A nanobody against dTTP/UTP pyrophosphatase

The target was dTTP/UTP pyrophosphatase from Methanosarcinaceae.

Target sequence: MERIILASASPRRKELLKMLTGDRFQVFTSSYDEGTAQKSDPAELVTRNSLGKAREVARHFNDGVIISADTVVLCREEILGKPDNAAMAKGMLRKVSGQQVQAITGITVLDVSRNREITRHEITNLWIKQLSEEDVESYVNSGEPFGKAGAFAVQGKGALFVERIEGDFFNAVGLPLFRLGRMLKEMGIQL

Starting nanobody, numbered sequentially along the chain: QVQLVESGGGSVQAGGSLRLSCAASGQTSDIQAMGWFRQAPGKEREGVAALYKITGTTYYADSVKGRFTVSLDNAKNTVYLQMNSLKPEDTALYYCAAALIVSTRGINWKDFSYWGQGTQVTVSA

A model of the two together, with the target as the first chain:
Amino acid sequence: MERIILASASPRRKELLKMLTGDRFQVFTSSYDEGTAQKSDPAELVTRNSLGKAREVARHFNDGVIISADTVVLCREEILGKPDNAAMAKGMLRKVSGQQVQAITGITVLDVSRNREITRHEITNLWIKQLSEEDVESYVNSGEPFGKAGAFAVQGKGALFVERIEGDFFNAVGLPLFRLGRMLKEMGIQL
Amino acid sequence: QVQLVESGGGSVQAGGSLRLSCAASGQTSDIQAMGWFRQAPGKEREGVAALYKITGTTYYADSVKGRFTVSLDNAKNTVYLQMNSLKPEDTALYYCAAALIVSTRGINWKDFSYWGQGTQVTVSA
Repeated sequence: MERIILASASPRRKELLKMLTGDRFQVFTSSYDEGTAQKSDPAELVTRNSLGKAREVARHFNDGVIISADTVVLCREEILGKPDNAAMAKGMLRKVSGQQVQAITGITVLDVSRNREITRHEITNLWIKQLSEEDVESYVNSGEPFGKAGAFAVQGKGALFVERIEGDFFNAVGLPLFRLGRMLKEMGIQL
Repeated sequence: QVQLVESGGGSVQAGGSLRLSCAASGQTSDIQAMGWFRQAPGKEREGVAALYKITGTTYYADSVKGRFTVSLDNAKNTVYLQMNSLKPEDTALYYCAAALIVSTRGINWKDFSYWGQGTQVTVSA
């Protein structure tokens, strides 16, 4: 059986991968220096970042299968990453309020011993309700926005803000499980 | 499913240039690398040039290095092969190819699994 390494510290990605593998993986956090260029194509950005993370982690192993991911939220042509502080979180929430946004994730599967890799992306459309200032303030005070692209979560308290989802729900959480499963199969990797 | 269509072949005298084009359609977001192969009469098909889509890294067969340039227009899903300083031994049927899984350590020409129908390049002395 292949040793599986998740190149992500994200608690959400750990929970999602556990749905496919149970506890049969380890976490190894990447030190890759991510780019967040505002003029970059979102799919190119997240695929470049996920590949960079996977390759950086691969240097530490002689075997195993590395899974990495990178997620942004696209709103009105602006790429939204993770907020650094409360003011940034509030600003991001005001931007997504009443908008259709996209959660865009790059995923890499890299087989170290077989010297093979595959990188894909997934897009999920989300419709956010109009947020009152009270909605924004109380949500940021909950702490949930931190660590989340676009300053919201589709599966926590932020579920109250998401009117509609089109596409892979798990992608909107942080790891597109259907596409990942297909990628693993294409690579000949059994779970 | 990925479909590949080449164009730009033709006849040219030694020392001349040609530019080949290959348009990809179908599930093009799955493509990891695009490249060019060639097959001269009576010979095995060989890798000529390839480009890894995400990194932009290029690879060339030794016989064409410095004379041929592979490039990609992502917006059009089109790969190009600029062939300069052409020689009679470059005469071949040129194929566009795509790979969905790639090597982490340089080029592996066996990774290419989707093929166009080919375009003829003829270089006269």

Every structure and binding outcome here was computed, and none was measured.

The first design, p.Ile54Leu, was a poorer predicted binder than the starting nanobody. In CDR2, leucine met the same target residues as isoleucine had: Thr47, Arg48 and Leu51 on a helix, and Thr119 on a strand. Farther away, the binder's Thr104 lost a hydrogen bond to target Asn115. The altered branching may have shifted the fit, although the local contacts did not explain the decline.

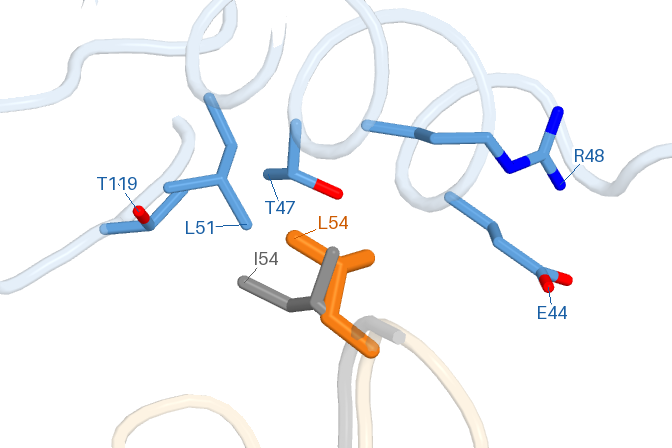
The p.Ile54Leu substitution near Thr47, Arg48, Leu51 and Thr119, with the old side chain gray, the new one orange and target residues blue. Each close-up shows one of several predicted models, with close polar atoms joined by dashes; the text goes by what most predictions agree on, which may be fewer bonds.

With p.Thr104Leu/p.Arg105Ser in CDR3, predicted binding was greatly reduced. Threonine had rested against the target's Leu110, Asn115, Arg116 and Glu117. Leucine kept its backbone bonding to Asn115 but lost touch with Arg116 and Glu117. Serine, much shorter than arginine, gave up a hydrogen bond to Asn115 and only grazed it. Either substitution could have contributed.

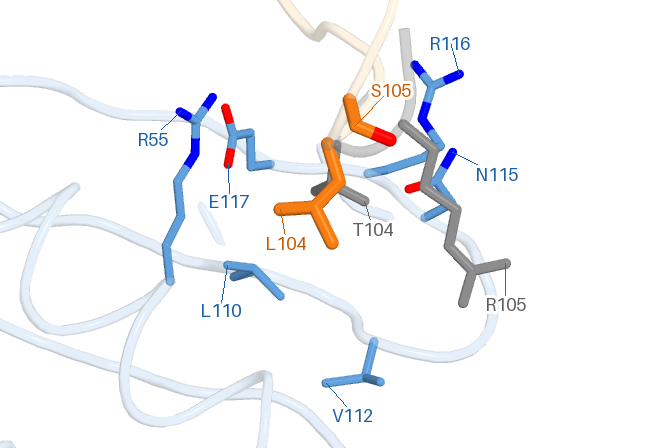
The p.Thr104Leu/p.Arg105Ser substitutions with target Leu110, Asn115, Arg116 and Glu117.

Next, p.Val102Glu was predicted to be very harmful. Valine in CDR3 had lain against target Glu117, their backbones joined by a hydrogen bond. The variant could not be placed reliably on the target, so its contacts were unknown. Repulsion between neighboring glutamates was a plausible cause.

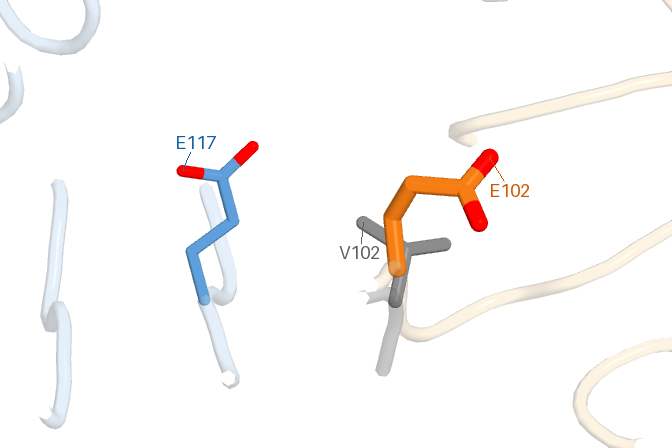
The p.Val102Glu substitution with target Glu117.

On its own, p.Thr104Leu made the modelled interaction weaker. Leucine still touched the target's Leu110 and Asn115, but the backbone-to-backbone bond with Asn115 disappeared, as did contact with Arg116 and Glu117. The binder's Arg105 also let go of Asn115, and its Asp111 lost a salt bridge to target Arg116. A small, polar threonine seemed to seat this stretch of CDR3 better than a larger hydrocarbon.

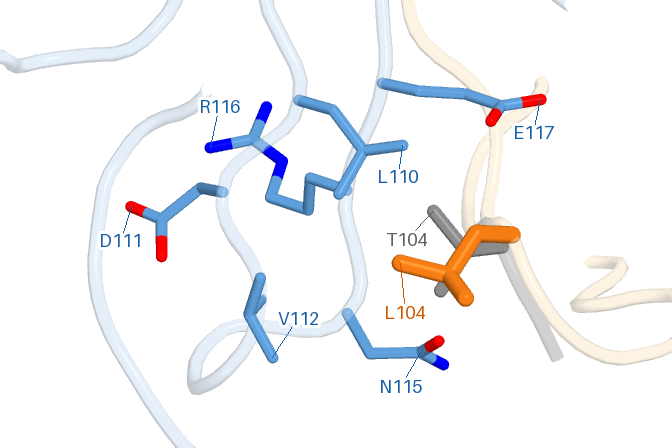
The p.Thr104Leu substitution among target Leu110, Asn115, Arg116 and Glu117.

The pair p.Asp30Glu/p.Ile101Leu gave a far poorer predicted binder. Asp30 in CDR1 had formed a salt bridge with target Arg120, while Ile101 in CDR3 had nestled against target Arg116 and Met187. Both substitutions were chemically conservative, yet no dependable binding arrangement emerged, and their effects could not be separated.

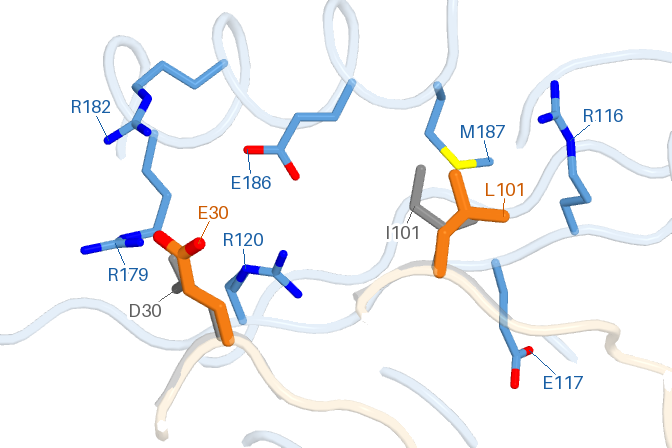
The p.Asp30Glu/p.Ile101Leu substitutions with target Arg116, Arg120 and Met187.

Predicted binding also fell sharply with p.Ile101Phe. The ring kept isoleucine's contacts with the target's Arg116 and Met187 and reached Ile118 as well, so lost contacts could not account for the result. Perhaps this site, where strand meets helix, needed the particular shape of isoleucine more than extra hydrophobic surface.

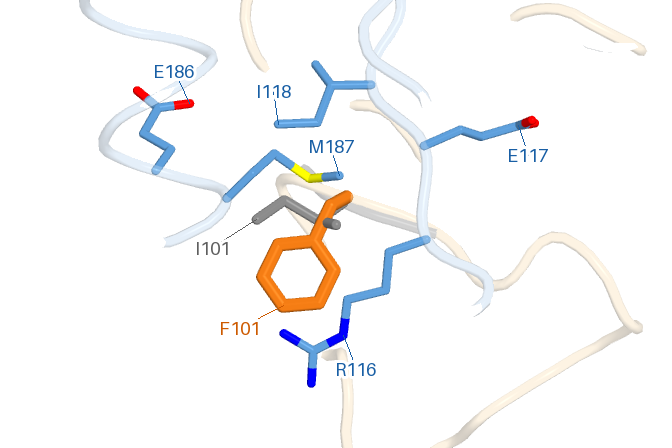
The p.Ile101Phe substitution beside target Arg116, Ile118 and Met187.

The p.Val102Asn/p.Arg105Ser design left predicted binding essentially unchanged. Like valine, asparagine lay against target Glu117 and kept the backbone hydrogen bond. Serine again lost arginine's grip on target Asn115. This suggested that Arg105 was dispensable in this setting and that position 102 could accept a neutral polar side chain, although the substitutions might have offset each other. The starting nanobody remained the working design.

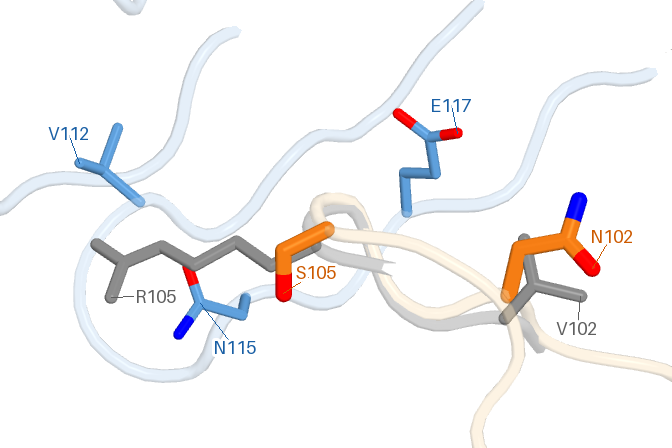
The p.Val102Asn/p.Arg105Ser substitutions with target Asn115 and Glu117.

With p.Asp30Glu/p.Ser103Asp, predicted binding was improved. Glu30 stayed against target Arg120 but lost the salt bridge. In CDR3, Ser103 had brushed the target's Asn115 and Glu117, whereas aspartate brushed Asn115 and Arg116, bringing negative charge near a positive side chain. The binder's framework Asn74 also gained a hydrogen bond to target Glu44. Neither substitution could be credited alone, and both were carried into the new working design. Glu30 was evidently tolerable here, which cast suspicion on Leu101 in the earlier pair.

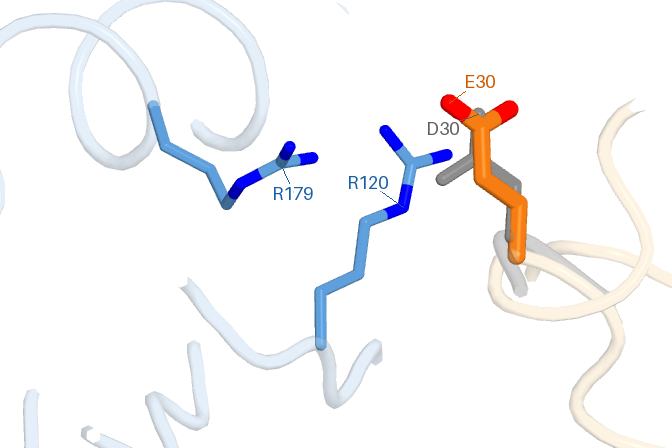
The p.Asp30Glu substitution with target Arg120 and Arg179.

The modelled interaction got much weaker with p.Ile54Arg/p.Val102Thr. Arg54 made a hydrogen bond to target Thr47 and still touched Leu51 and Thr119, but lost isoleucine's contact with Arg48, possibly through charge repulsion. Thr102 kept its backbone bond to target Glu117 and added a hydrogen bond in place of valine's snug contact. Meanwhile, the binder's Gln32 and Asn74 lost their bonds to target Thr119 and Glu44, respectively. The new polar contacts apparently did not compensate.

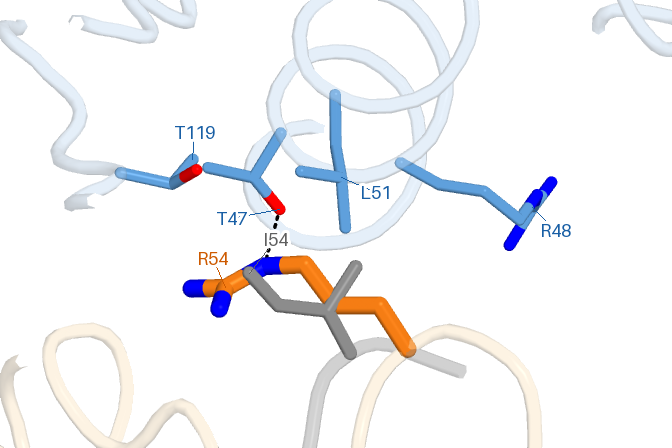
The p.Ile54Arg substitution with target Thr47, Arg48, Leu51 and Thr119.

By itself, p.Ile54Val was predicted to be harmless, though it offered no clear gain and was not kept. The shorter valine no longer reached target Arg48 but still met Thr47, Leu51 and Thr119. The Arg48 contact therefore looked optional. Valine and isoleucine both branch at the beta carbon, unlike leucine, and that shape may have been what suited this patch.

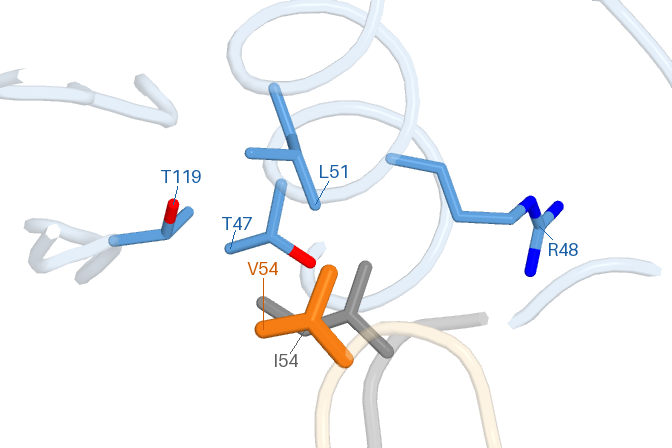
The p.Ile54Val substitution with target Thr47, Arg48, Leu51 and Thr119.

The p.Gln32Asn/p.Leu100Thr design was a better predicted binder. In CDR1, asparagine kept glutamine's hydrogen bond to the backbone of target Thr119 while shedding its close contact with Ile118 and Thr119. In CDR3, Leu100 had only skimmed the target's Ile118 and Arg120, and threonine skimmed those and Glu117. The contacts offered no clear reason for the gain, though smaller side chains may have eased the approach to the strand. Both substitutions joined the working design.

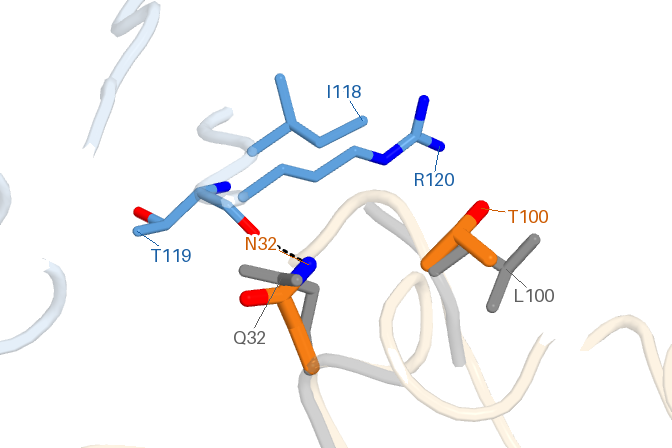
The p.Gln32Asn/p.Leu100Thr substitutions with target Ile118, Thr119 and Arg120.

For p.Tyr52Arg/p.Ile101Pro, predicted binding dropped steeply. Tyr52 in CDR2 had leaned on target Leu51 and hydrogen-bonded to Glu117, while Ile101 had by then been touching the target's Arg116, Ile118 and Met187. The variant's position on the target was too uncertain to interpret. Losing the aromatic ring, or constraining the CDR3 backbone with proline, could each have disrupted the fit.

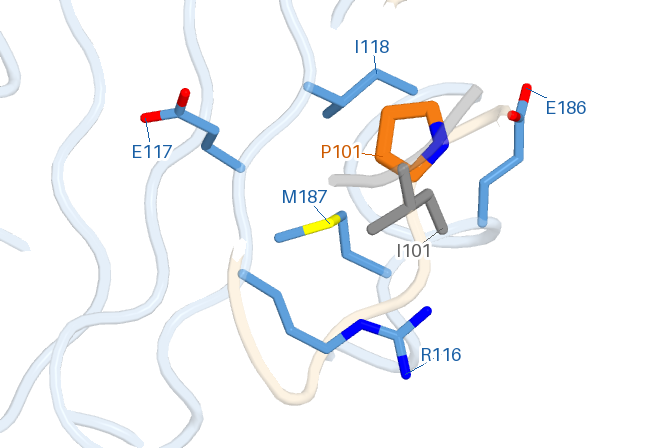
The p.Ile101Pro substitution, with the variant laid onto the earlier design's pose, near target Arg116, Ile118 and Met187.

Then p.Asn32Tyr/p.Val102His was predicted to be severely harmful. Asn32 and Val102 had both bonded to the backbone of the same target strand, at Thr119 and Glu117 respectively. With rings at both positions, no trustworthy complex was obtained. Crowding along the strand was a reasonable guess, but neither substitution could be singled out.

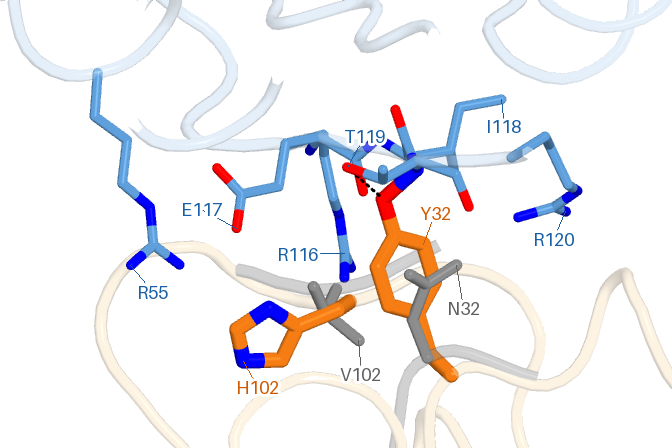
The p.Asn32Tyr/p.Val102His substitutions with target Glu117, Ile118 and Thr119.

The reversion p.Asn32Gln reduced predicted binding. Glutamine kept the bond to the backbone of target Thr119 and regained contact with Ile118 and Thr119, yet it fared worse. This isolated asparagine as the preferred residue alongside the binder's Thr100, perhaps because a shorter amide made the same bond with less flexibility to lose.

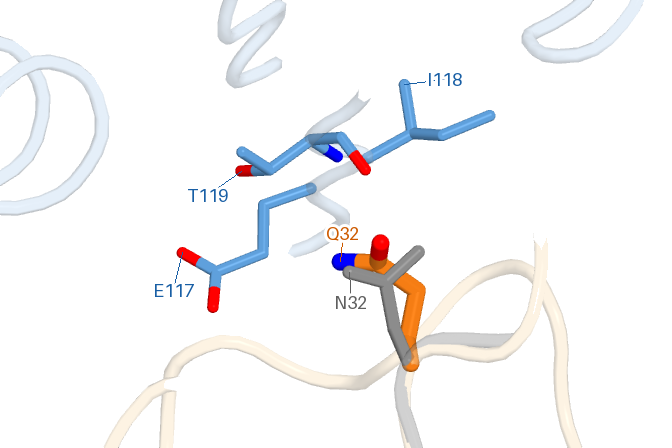
The p.Asn32Gln substitution with target Glu117, Ile118 and Thr119.

With p.Ser29Asn, the modelled interaction got stronger. Serine in CDR1 had made only glancing contact with the target's Arg120 and His121. Asparagine settled against His121 and hydrogen-bonded to both its backbone and its side chain. The longer amide, able to donate and accept hydrogen bonds, probably extended the binder's hold along the strand. This became the working design.

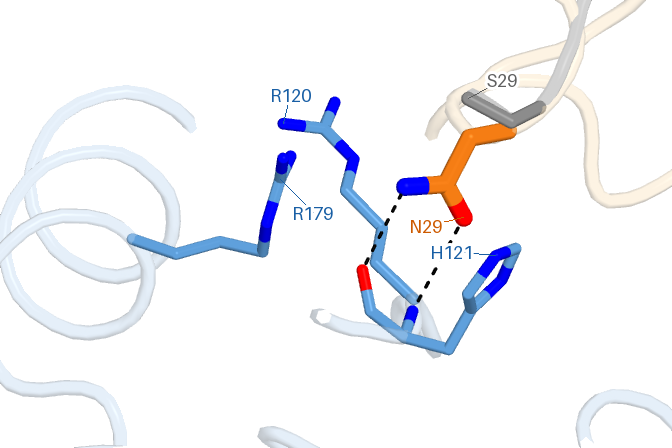
The p.Ser29Asn substitution with target Arg120, His121 and Arg179.

Predicted binding was about the same after p.Thr100Ser/p.Asp111Thr. Where threonine had hardly engaged, Ser100 formed hydrogen bonds to the target's Arg120 and Glu186. Thr111 in CDR3, however, lost aspartate's salt bridge to target Arg116 and found no lasting partner. The binder's Asp103, which had been bridging to Arg116 in the working design, also let go, and its Asn74 parted from target Glu44. Gains and losses may have cancelled, and the pair was not kept.

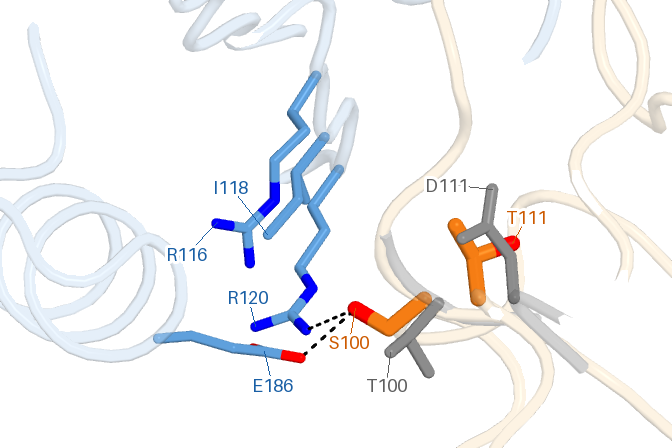
The p.Thr100Ser/p.Asp111Thr substitutions with target Arg116, Arg120 and Glu186.

The p.Asp103Ile/p.Arg105Lys design was a poorer predicted binder. Uncharged isoleucine could not keep aspartate's salt bridge to target Arg116, and lysine scarcely reached target Asn115, where arginine had rested. Between them, the binder's Thr104 traded the target's Leu110 and Arg116 for contact with Arg55 and a hydrogen bond to Glu117. The lost salt bridge was a likely contributor, although it was not tested alone.

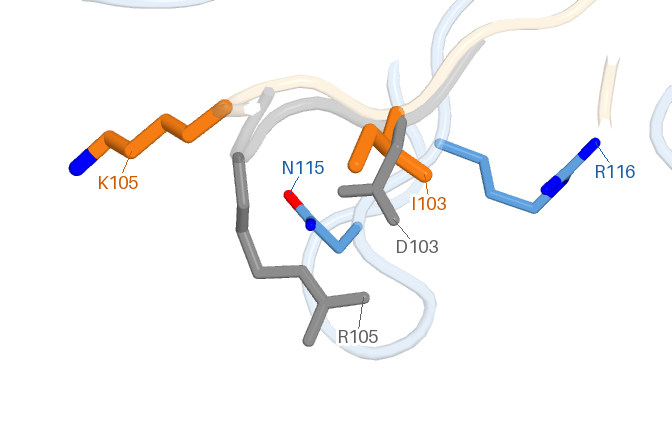
The p.Asp103Ile/p.Arg105Lys substitutions with target Asn115 and Arg116.

The best design overall carried p.Ser29Asn/p.Asp30Glu/p.Gln32Asn/p.Leu100Thr/p.Ser103Asp. It was a far better predicted binder than the starting nanobody, and its interface was modelled with confidence.

Final sequence: QVQLVESGGGSVQAGGSLRLSCAASGQTNEINAMGWFRQAPGKEREGVAALYKITGTTYYADSVKGRFTVSLDNAKNTVYLQMNSLKPEDTALYYCAAATIVDTRGINWKDFSYWGQGTQVTVSA

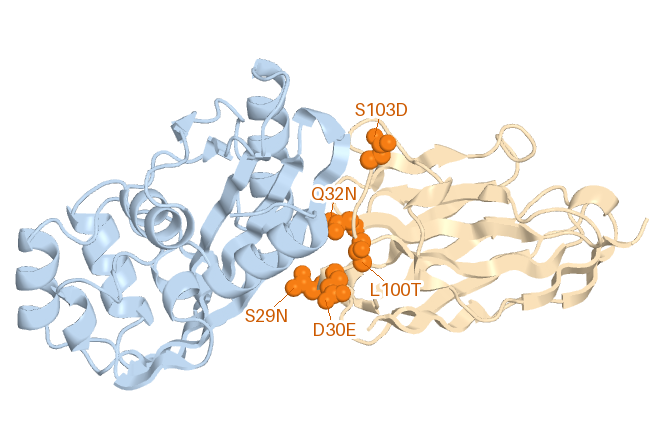
The whole final complex, with the target pale blue, the binder pale orange and side chains that differ from the start shown as orange spheres.

Taken together, the predictions favored a binder that followed the target strand from Asn115 to His121 and hydrogen-bonded to its backbone. In CDR1, that meant asparagine at 29 for target His121 and asparagine at 32 for target Thr119. In CDR3, it meant valine at 102, or possibly asparagine, against target Glu117, and threonine at 104 against target Asn115. The best design also offered acidic residues at 103 and 111 to target Arg116, with framework Asn74 bonding to target Glu44. Its Glu30 lay against target Arg120 but close to the like charge of Glu186, so that residue's own value remained uncertain.

At the hydrophobic contacts, the predictions favored compact, beta-branched side chains: isoleucine or valine at binder position 54 against target Thr47, Leu51 and Thr119, and isoleucine at 101 against target Arg116, Ile118 and Met187. They disfavored leucine at 54 or 104, phenylalanine at 101, glutamate at 102 and the longer glutamine at 32. Arginine at 52 or 54, leucine or proline at 101, and rings at 32 or 102 also warranted caution, although they appeared only in pairs. In these models, this target rewarded a close fit along its strand, and extra contact alone did not ensure stronger predicted binding.